# Side-chain swaps in a minibinder against the thioesterase YigI

The starting design is a 76-residue minibinder that rests its first and third helices on YigI, a medium/long-chain acyl-CoA thioesterase from Burkholderiaceae. All structures and binding effects described here are computed, and would need experiments to confirm them.

Target sequence: MQTHVTAVAHVEQDDDDQIPEGFQLMPMFGPFHELVGAIWYRKSERGHVVGMRMREKHRNLGQMMHGGMVCMLADTAITWASKYSRQPPVKVLTTNLTVNFLGGAQPGDWVEAHVDVLRSGKRVVFSDCLIWANGLRIAQASAQFQVIGQMDG

Starting design: HNSDDEEEEANLIDLAEFLIFQMQQAADEDDELFERLKARYEKVIEELAARPSAVAQLVARQQRAMLRRLLRKKAQ

Here is the predicted structure of the unmutated complex.
């Protein structure tokens, strides 16, 4: 049952040489991220950019990125940017996620979510993202989070 | 009680995420900070690996792999 070592190793090896410059592997842990594969991040002047390589396992019955996988990327990207929207980082709980599907991605595409933290308040964080594949917008998402604490070491 | 253990486990996982993220930022900038963060990260991994939870043991393996990857990249 515990044979996940190969899955973790494959994800890290497979994605290193095909990832756009500036991206680092996002340190997300647990069985869900093991299942879906590597997610990557970089910072920009406005916030975080979060990306992934669309693979066969992410497709729907057509050749397009599964809507649920688009939602997963959106949730992950906005949550990551919202947690690290200030210093020290905050603990957040998602209270709303809305996704508008505008287009699609295919296996082999690099898919990026560009996150905008609209407001990082004392109790609530509001954030947006636009999701792109090959220069085309495939989704827009917005989310609301409750701040439930701070992360510090 | 089981809920207290689950909360501590989640806190350890959150702490690991924070530490490795800080290590990623420090890797090419501040070797002394990197080594202090690495020592703390290794302790968190040990604590998670000692727990009977299958999720904690999976996460500990993922954290070790992440550290090995980061060390490999830093050495390049």
């Amino acid at each position: 049952m515990q044979t996940h070592v190969t899955a973790v190793a494959h994800v890290e090896q497979d994605d290193d040489d095909q990832i756009p410059e500036g991206f680092q592997l996002m340190p997300m842990f647990g069985p869900f991220h093991e299942l879906v594969g590597a997610i990557w991040y970089r910072k920009s002047e406005r916030g975080h950019v979060v990306g992934m390589r669309m693979r066969e396992k992410h497709r729907n019955l057509g050749q397009m990125m599964h809507g649920g996988m688009v939602c997963m990327l959106a949730d992950t990207a906005i949550t990551w940017a919202s947690k690290y929207s200030r210093q020290p980082p905050v603990k957040v709980l998602t209270t709303n996620l809305t996704v508008n599907f505008l287009g699609g991605a295919q296996p082999g595409d690099w898919v990026e979510a560009h996150v905008d933290v609209l407001r990082s308040g004392k109790r609530v964080v509001f954030s947006d993202c636009l999701i792109w594949a090959n220069g085309l917008r495939i989704a827009q998402a917005s989310a609301q989070f409750q701040v439930i604490g701070q992360m510090d070491g | 009680h089981n809920s207290d253990d689950e909360e501590e486990e989640a806190n350890l996982i959150d702490l690991a995420e924070f530490l490795i993220f800080q290590m990623q930022q420090a890797a090419d900038e501040d070797d002394e900070l990197f080594e202090r963060l690495k020592a703390r990260y290794e302790k968190v991994i040990e604590e998670l690996a000692a727990r009977p939870s299958a999720v904690a043991q999976l996460v500990a393996r993922q954290q070790r792999a992440m550290l090995r990857r980061l060390l490999r990249k830093k050495a390049q």

On binder helix 1, Phe21 lies against the target's aromatic Tyr41, Trp80 and Tyr84, while Glu17 pairs with target Lys83. Helix 3 covers the target loop around Phe29 and extends to Asp16, which forms salt bridges with binder Arg69 and Lys73. Each variant is built on the running best and compared with it.

## F21L and M66R

Leucine replaces binder Phe21 at the aromatic cluster, and arginine replaces Met66, which touches target Leu25 and Pro27. The variant ranks far worse and has no reliable placement. Losing the ring or putting a charge on a nonpolar patch could each be responsible.

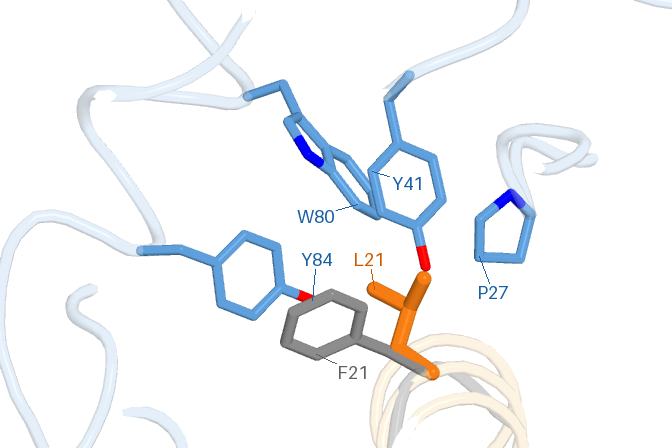
F21L overlaid on the earlier pose near target Tyr41, Trp80 and Tyr84, with the old side chain gray, the new one orange and target residues blue. Each close-up shows one of several predicted models, with close polar atoms joined by dashes; the text goes by what most predictions agree on, which may be fewer bonds.

## Q62V, A65R and M66Y

Binder Gln62 hydrogen-bonds to target Glu34 and the Gly30 backbone, Ala65 grazes target Val8 and Glu12, and Met66 meets target Leu25 and Pro27. Swapping all three is predicted to be very damaging. No dependable pose emerges, perhaps because valine cannot make glutamine's hydrogen bonds or the larger residues crowd the interface.

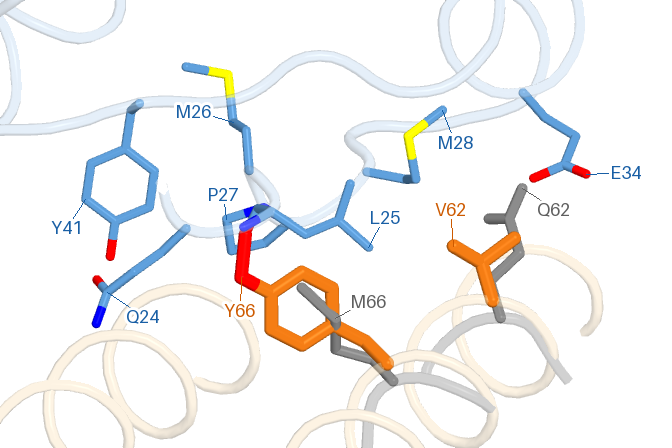
M66Y and Q62V with target Leu25, Pro27 and Glu34.

## M66Y and R72W

Binder Met66, on target Leu25 and Pro27, becomes tyrosine, and Arg72, which has no lasting contact, becomes tryptophan. Predicted affinity decreases sharply. The tyrosine keeps both contacts and adds target Phe29 and a hydrogen bond to the Leu25 backbone, while the tryptophan finds no partner. Binder Arg69 leaves target Trp40, but the contacts do not explain so large a drop.

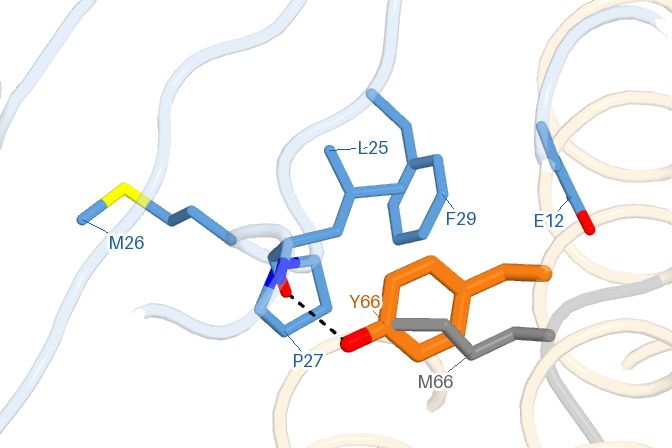
M66Y beside target Leu25, Pro27 and Phe29.

## F18V and R69Y

These swaps replace binder Phe18, which touches target Pro89 and Asp152, and Arg69, which pairs with target Asp16 and lies across Leu25 and Trp40. The variant ranks better and becomes the running best. The valine meets target Met151. The tyrosine hydrogen-bonds to target Asp16, keeps Leu25 and Trp40, and adds Val11. A ring with a polar tip plausibly suits this mixed surface, though neither swap is tested alone.

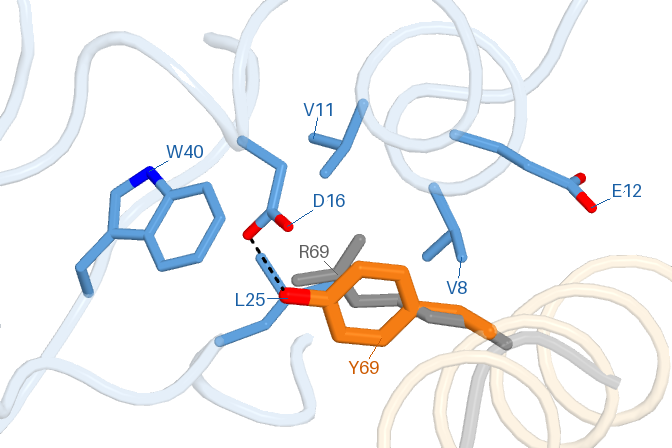
R69Y among target Val11, Asp16, Leu25 and Trp40.

## F21Y, M66A and Y69H

Before these swaps, binder Phe21 sits at the aromatic cluster, Met66 on target Leu25, and Tyr69 on target Val11, Asp16, Leu25 and Trp40. The modelled interaction gets stronger, and all three are carried forward. Binder Tyr21 retains the cluster, Ala66 touches target Phe29, and His69 keeps target Trp40 and the Asp16 hydrogen bond. Smaller side chains may let helix 3 settle more comfortably, but the credit cannot be divided.

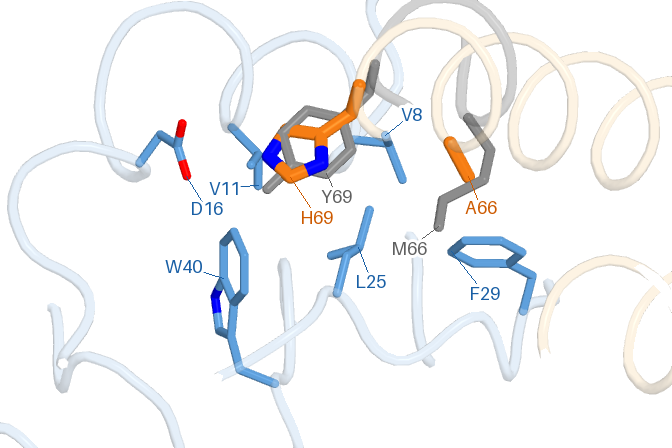
Y69H and M66A with target Asp16, Leu25, Phe29 and Trp40.

## E9Q and V59A

Binder Glu9, with no persistent partner, becomes glutamine, and Val59, which only brushes target Gly30, becomes alanine. The result ranks worse. The alanine contacts target Phe29, while binder Glu17 loses target Pro27 and Met28. A small resettling along this loop may be the cost, although other contacts are gained.

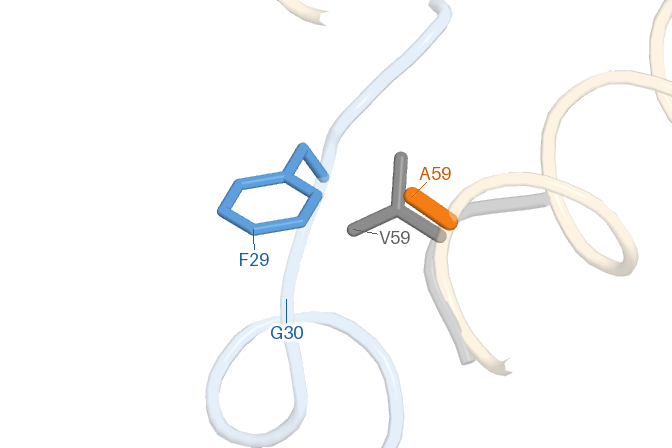
V59A next to target Phe29 and Gly30.

## Y21I and Q24S

Isoleucine replaces binder Tyr21 at the aromatic cluster, and serine replaces binder Gln24, which hydrogen-bonds to target Gln24, Tyr41 and the Leu25 backbone. The modelled interaction gets much weaker. The isoleucine reaches target Pro27, Trp80 and Tyr84, and the serine bonds only to target Gln24. Both positions lose target Tyr41, as does binder Gln25, which probably contributes to the decline.

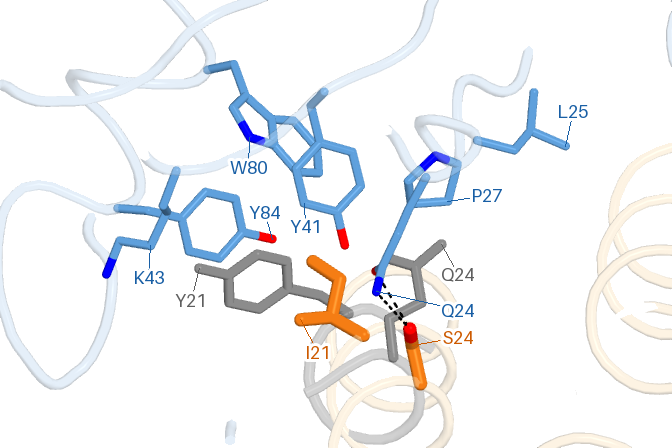
Y21I and Q24S facing target Gln24, Tyr41, Trp80 and Tyr84.

## D14E and V18Y

Binder Asp14, which pairs with target Lys91 and touches Met151, lengthens to glutamate. Binder Val18, against target Met151 and Gly153, becomes tyrosine. The pair is predicted to be tolerated, ranking about the same, and is not carried forward. The glutamate preserves the salt bridge and the tyrosine adds target Pro89, suggesting that this edge has room for larger residues without rewarding them.

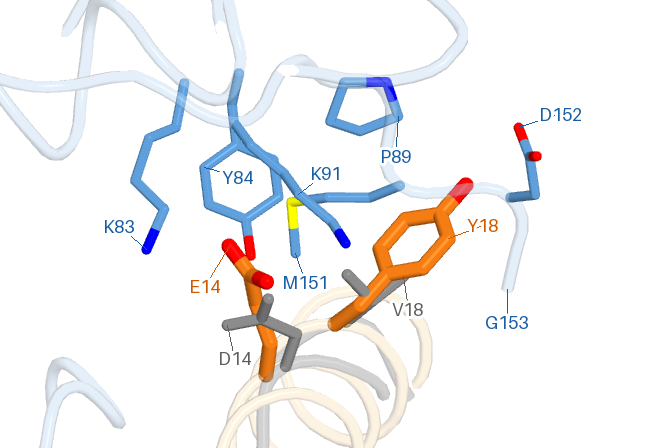
V18Y and D14E near target Pro89, Lys91, Met151 and Gly153.

## V18A, Q62M and R72H

This variant changes binder Val18, on target Met151 and Gly153; Gln62, bonded to target Gly30 and Glu34; and Arg72, which skims target Glu12. It ranks far worse. The alanine and histidine make little contact, and the methionine lies against target Val8, Phe29 and Glu34 without glutamine's hydrogen bonds. Binder His69 also trades target Asp16 for Asp15. The loss of polar anchors is a likely cause.

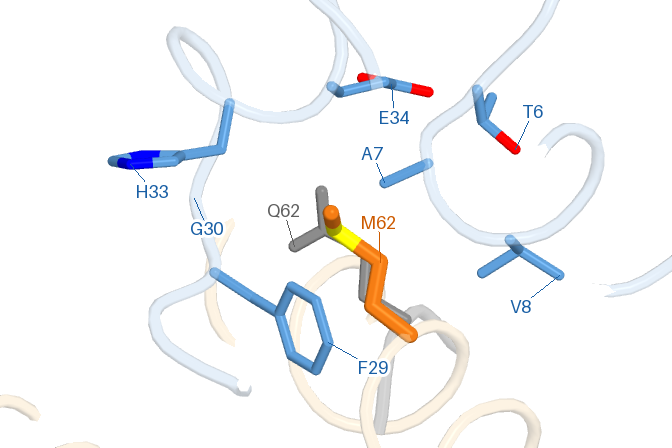
Q62M with target Val8, Phe29, Gly30 and Glu34.

## Y21I, V55H and A65I

The swaps affect binder Tyr21 at the aromatic cluster, Val55 at the fringe of target Pro31, and Ala65 on target Val8. A large decrease in predicted affinity follows. The binder shifts: Ile21 lacks the contact with target Tyr41, His55 only grazes target Gly30, and Ile65 has no stable partner. The missing ring may be responsible, or the added bulk on helix 3.

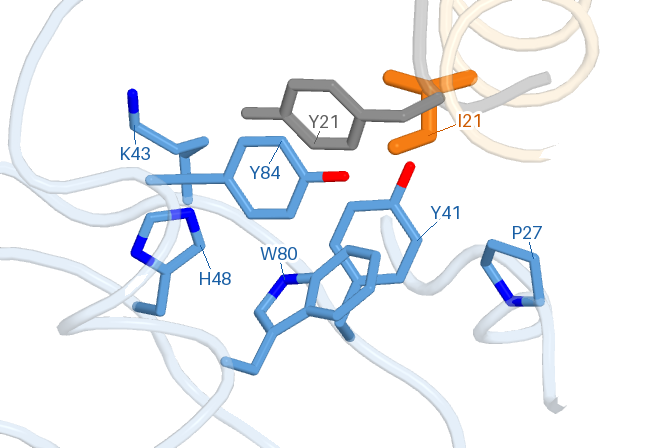
Y21I among target Pro27, Tyr41, Trp80 and Tyr84.

## Q22S, L58W and H69L

In the running best, binder Gln22 scarcely reaches target Gly153, Leu58 rests on target Pro31 and Glu34, and His69 engages target Asp16 and Trp40. Replacing them is predicted to be highly damaging. The serine has no regular contact, the tryptophan covers target Phe29, Gly30 and Glu34, and the leucine turns to target Val11 and Leu25. Nonpolar contact may be a poor substitute for the Asp16 hydrogen bond, though the bulky tryptophan could also matter.

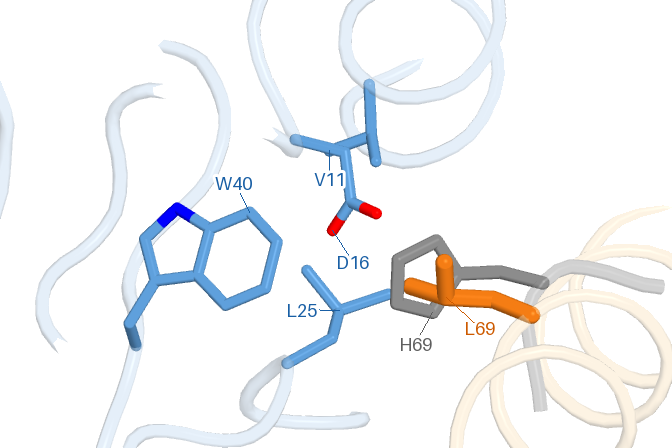
H69L with target Val11, Asp16, Leu25 and Trp40.

## D14E, E17L and Q62W

Binder Asp14 pairs with target Lys91, Glu17 bonds to target Lys83 and Tyr84, and Gln62 bonds to target Gly30 and Glu34. With all three swapped, the design ranks far worse and cannot be placed with confidence. Since D14E is tolerated alongside V18Y, suspicion falls on the two swaps that remove polar anchors.

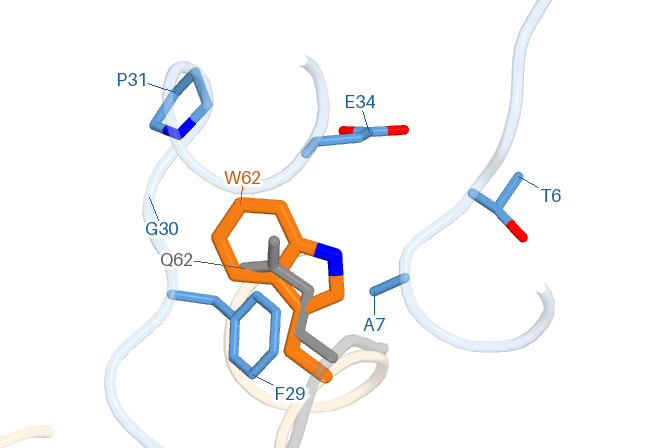
Q62W near target Phe29, Gly30 and Glu34.

## E17Y, Q62R and H69I

Here the swaps replace binder Glu17, Gln62 and His69, the respective partners of target Lys83, Glu34 and Asp16. Predicted affinity decreases greatly, and the binding arrangement is uncertain. Arginine could in principle pair with Glu34, but tyrosine lacks glutamate's charge and the isoleucine side chain cannot hydrogen-bond. Disturbing all three sites probably leaves too little to orient the binder.

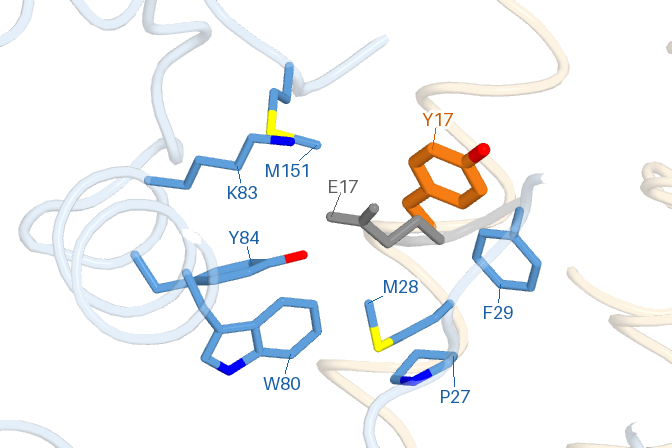
E17Y beside target Trp80, Lys83 and Tyr84.

## D14V and R40S

Valine replaces binder Asp14, the partner of target Lys91, and serine replaces Arg40, a helix 2 residue with no sustained target contact. The modelled interaction gets weaker. The valine keeps target Met151, but the salt bridge disappears, along with binder Asn11's hydrogen bond to the same lysine. Leaving that charge unpartnered is the likeliest explanation.

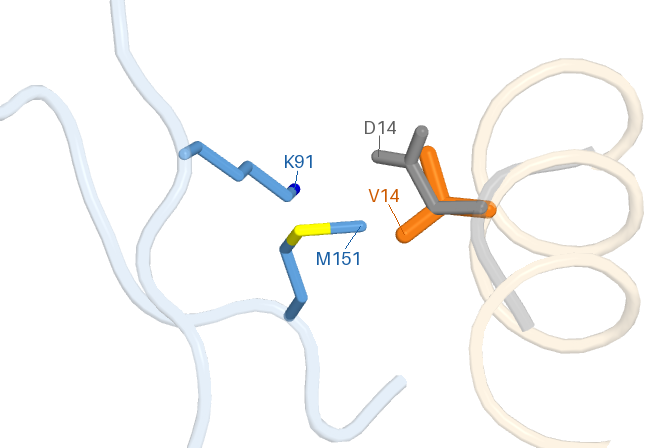
D14V with target Lys91 and Met151.

## L58K and V59E

Charged residues replace binder Leu58, on target Pro31 and Glu34, and Val59, which lightly touches target Gly30. This variant ranks worse. The lysine forms a salt bridge with target Glu34 but gives up Pro31, and the glutamate hardly reaches target Phe29. The new ion pair apparently fails to offset the losses, which include binder Asn11's bond to target Lys91.

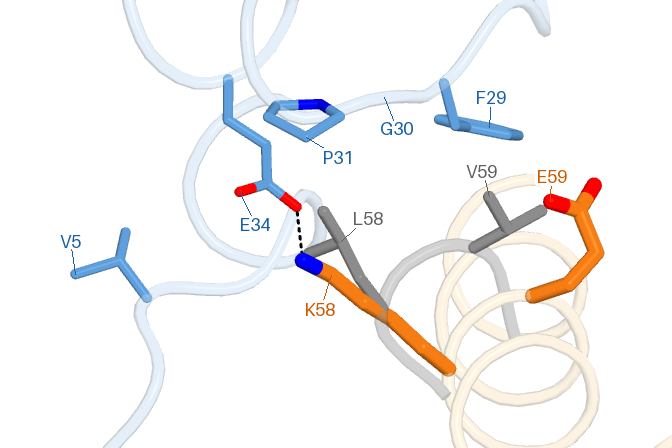
L58K and V59E near target Phe29, Pro31 and Glu34.

## Y21E and A66S

Binder Tyr21, at the aromatic cluster, becomes glutamate, and Ala66, on target Phe29, becomes serine. The combination is predicted to be severely damaging and yields no trustworthy pose. Burying a carboxylate among aromatic rings is probably the greater penalty, although the serine's effect is not separated.

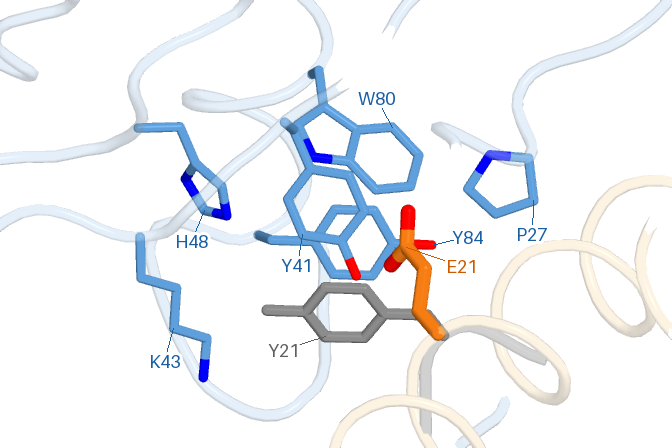
Y21E overlaid on the earlier pose, with target Tyr41, Trp80 and Tyr84.

## The design with F18V, F21Y, M66A and R69H

The best design overall comes from F18V and R69Y followed by F21Y, M66A and Y69H. It ranks far better than the start, and its interface is predicted with confidence.

Final design: HNSDDEEEEANLIDLAEVLIYQMQQAADEDDELFERLKARYEKVIEELAARPSAVAQLVARQQRAALRHLLRKKAQ

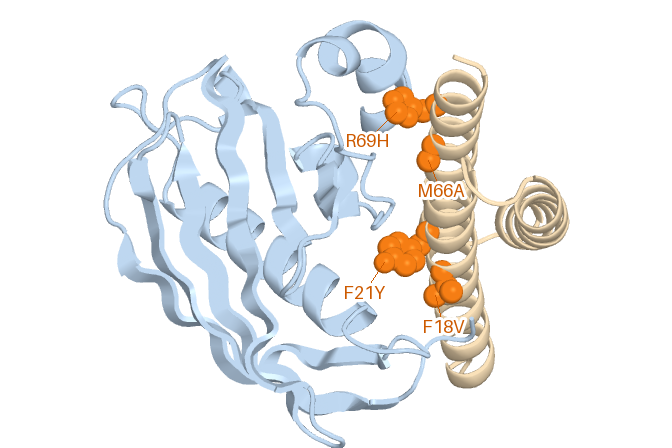
The whole final complex, with the target pale blue, the binder pale orange and side chains that differ from the start as orange spheres.

## What the predictions favor against YigI

Because every variant combines swaps, preferences at single positions are inferences. On binder helix 1, the predictions favor an aromatic residue at 21 against target Tyr41, Trp80 and Tyr84, supported by glutamines at 24 and 25 that hydrogen-bond to Tyr41. They favor acids at binder positions 14 and 17, facing target Lys91 and Lys83. Binder position 18 appears more permissive, accepting valine or tyrosine.

On helix 3, they favor glutamine at 62 for target Gly30 and Glu34, a small alanine at 66 beside target Phe29, and a hydrogen-bonding ring, histidine or tyrosine, at 69 for target Asp16 and Trp40.

The binder changes to avoid are those found in lower-ranking variants: aliphatic or acidic residues at 21, loss of the acid at 14 or 17, replacement of Gln62, tyrosine or arginine at 66, aliphatic residues at 69, and charges at 58 and 59 together. Extra contacts elsewhere are not predicted to make up for losing the aromatic centre or its surrounding polar anchors.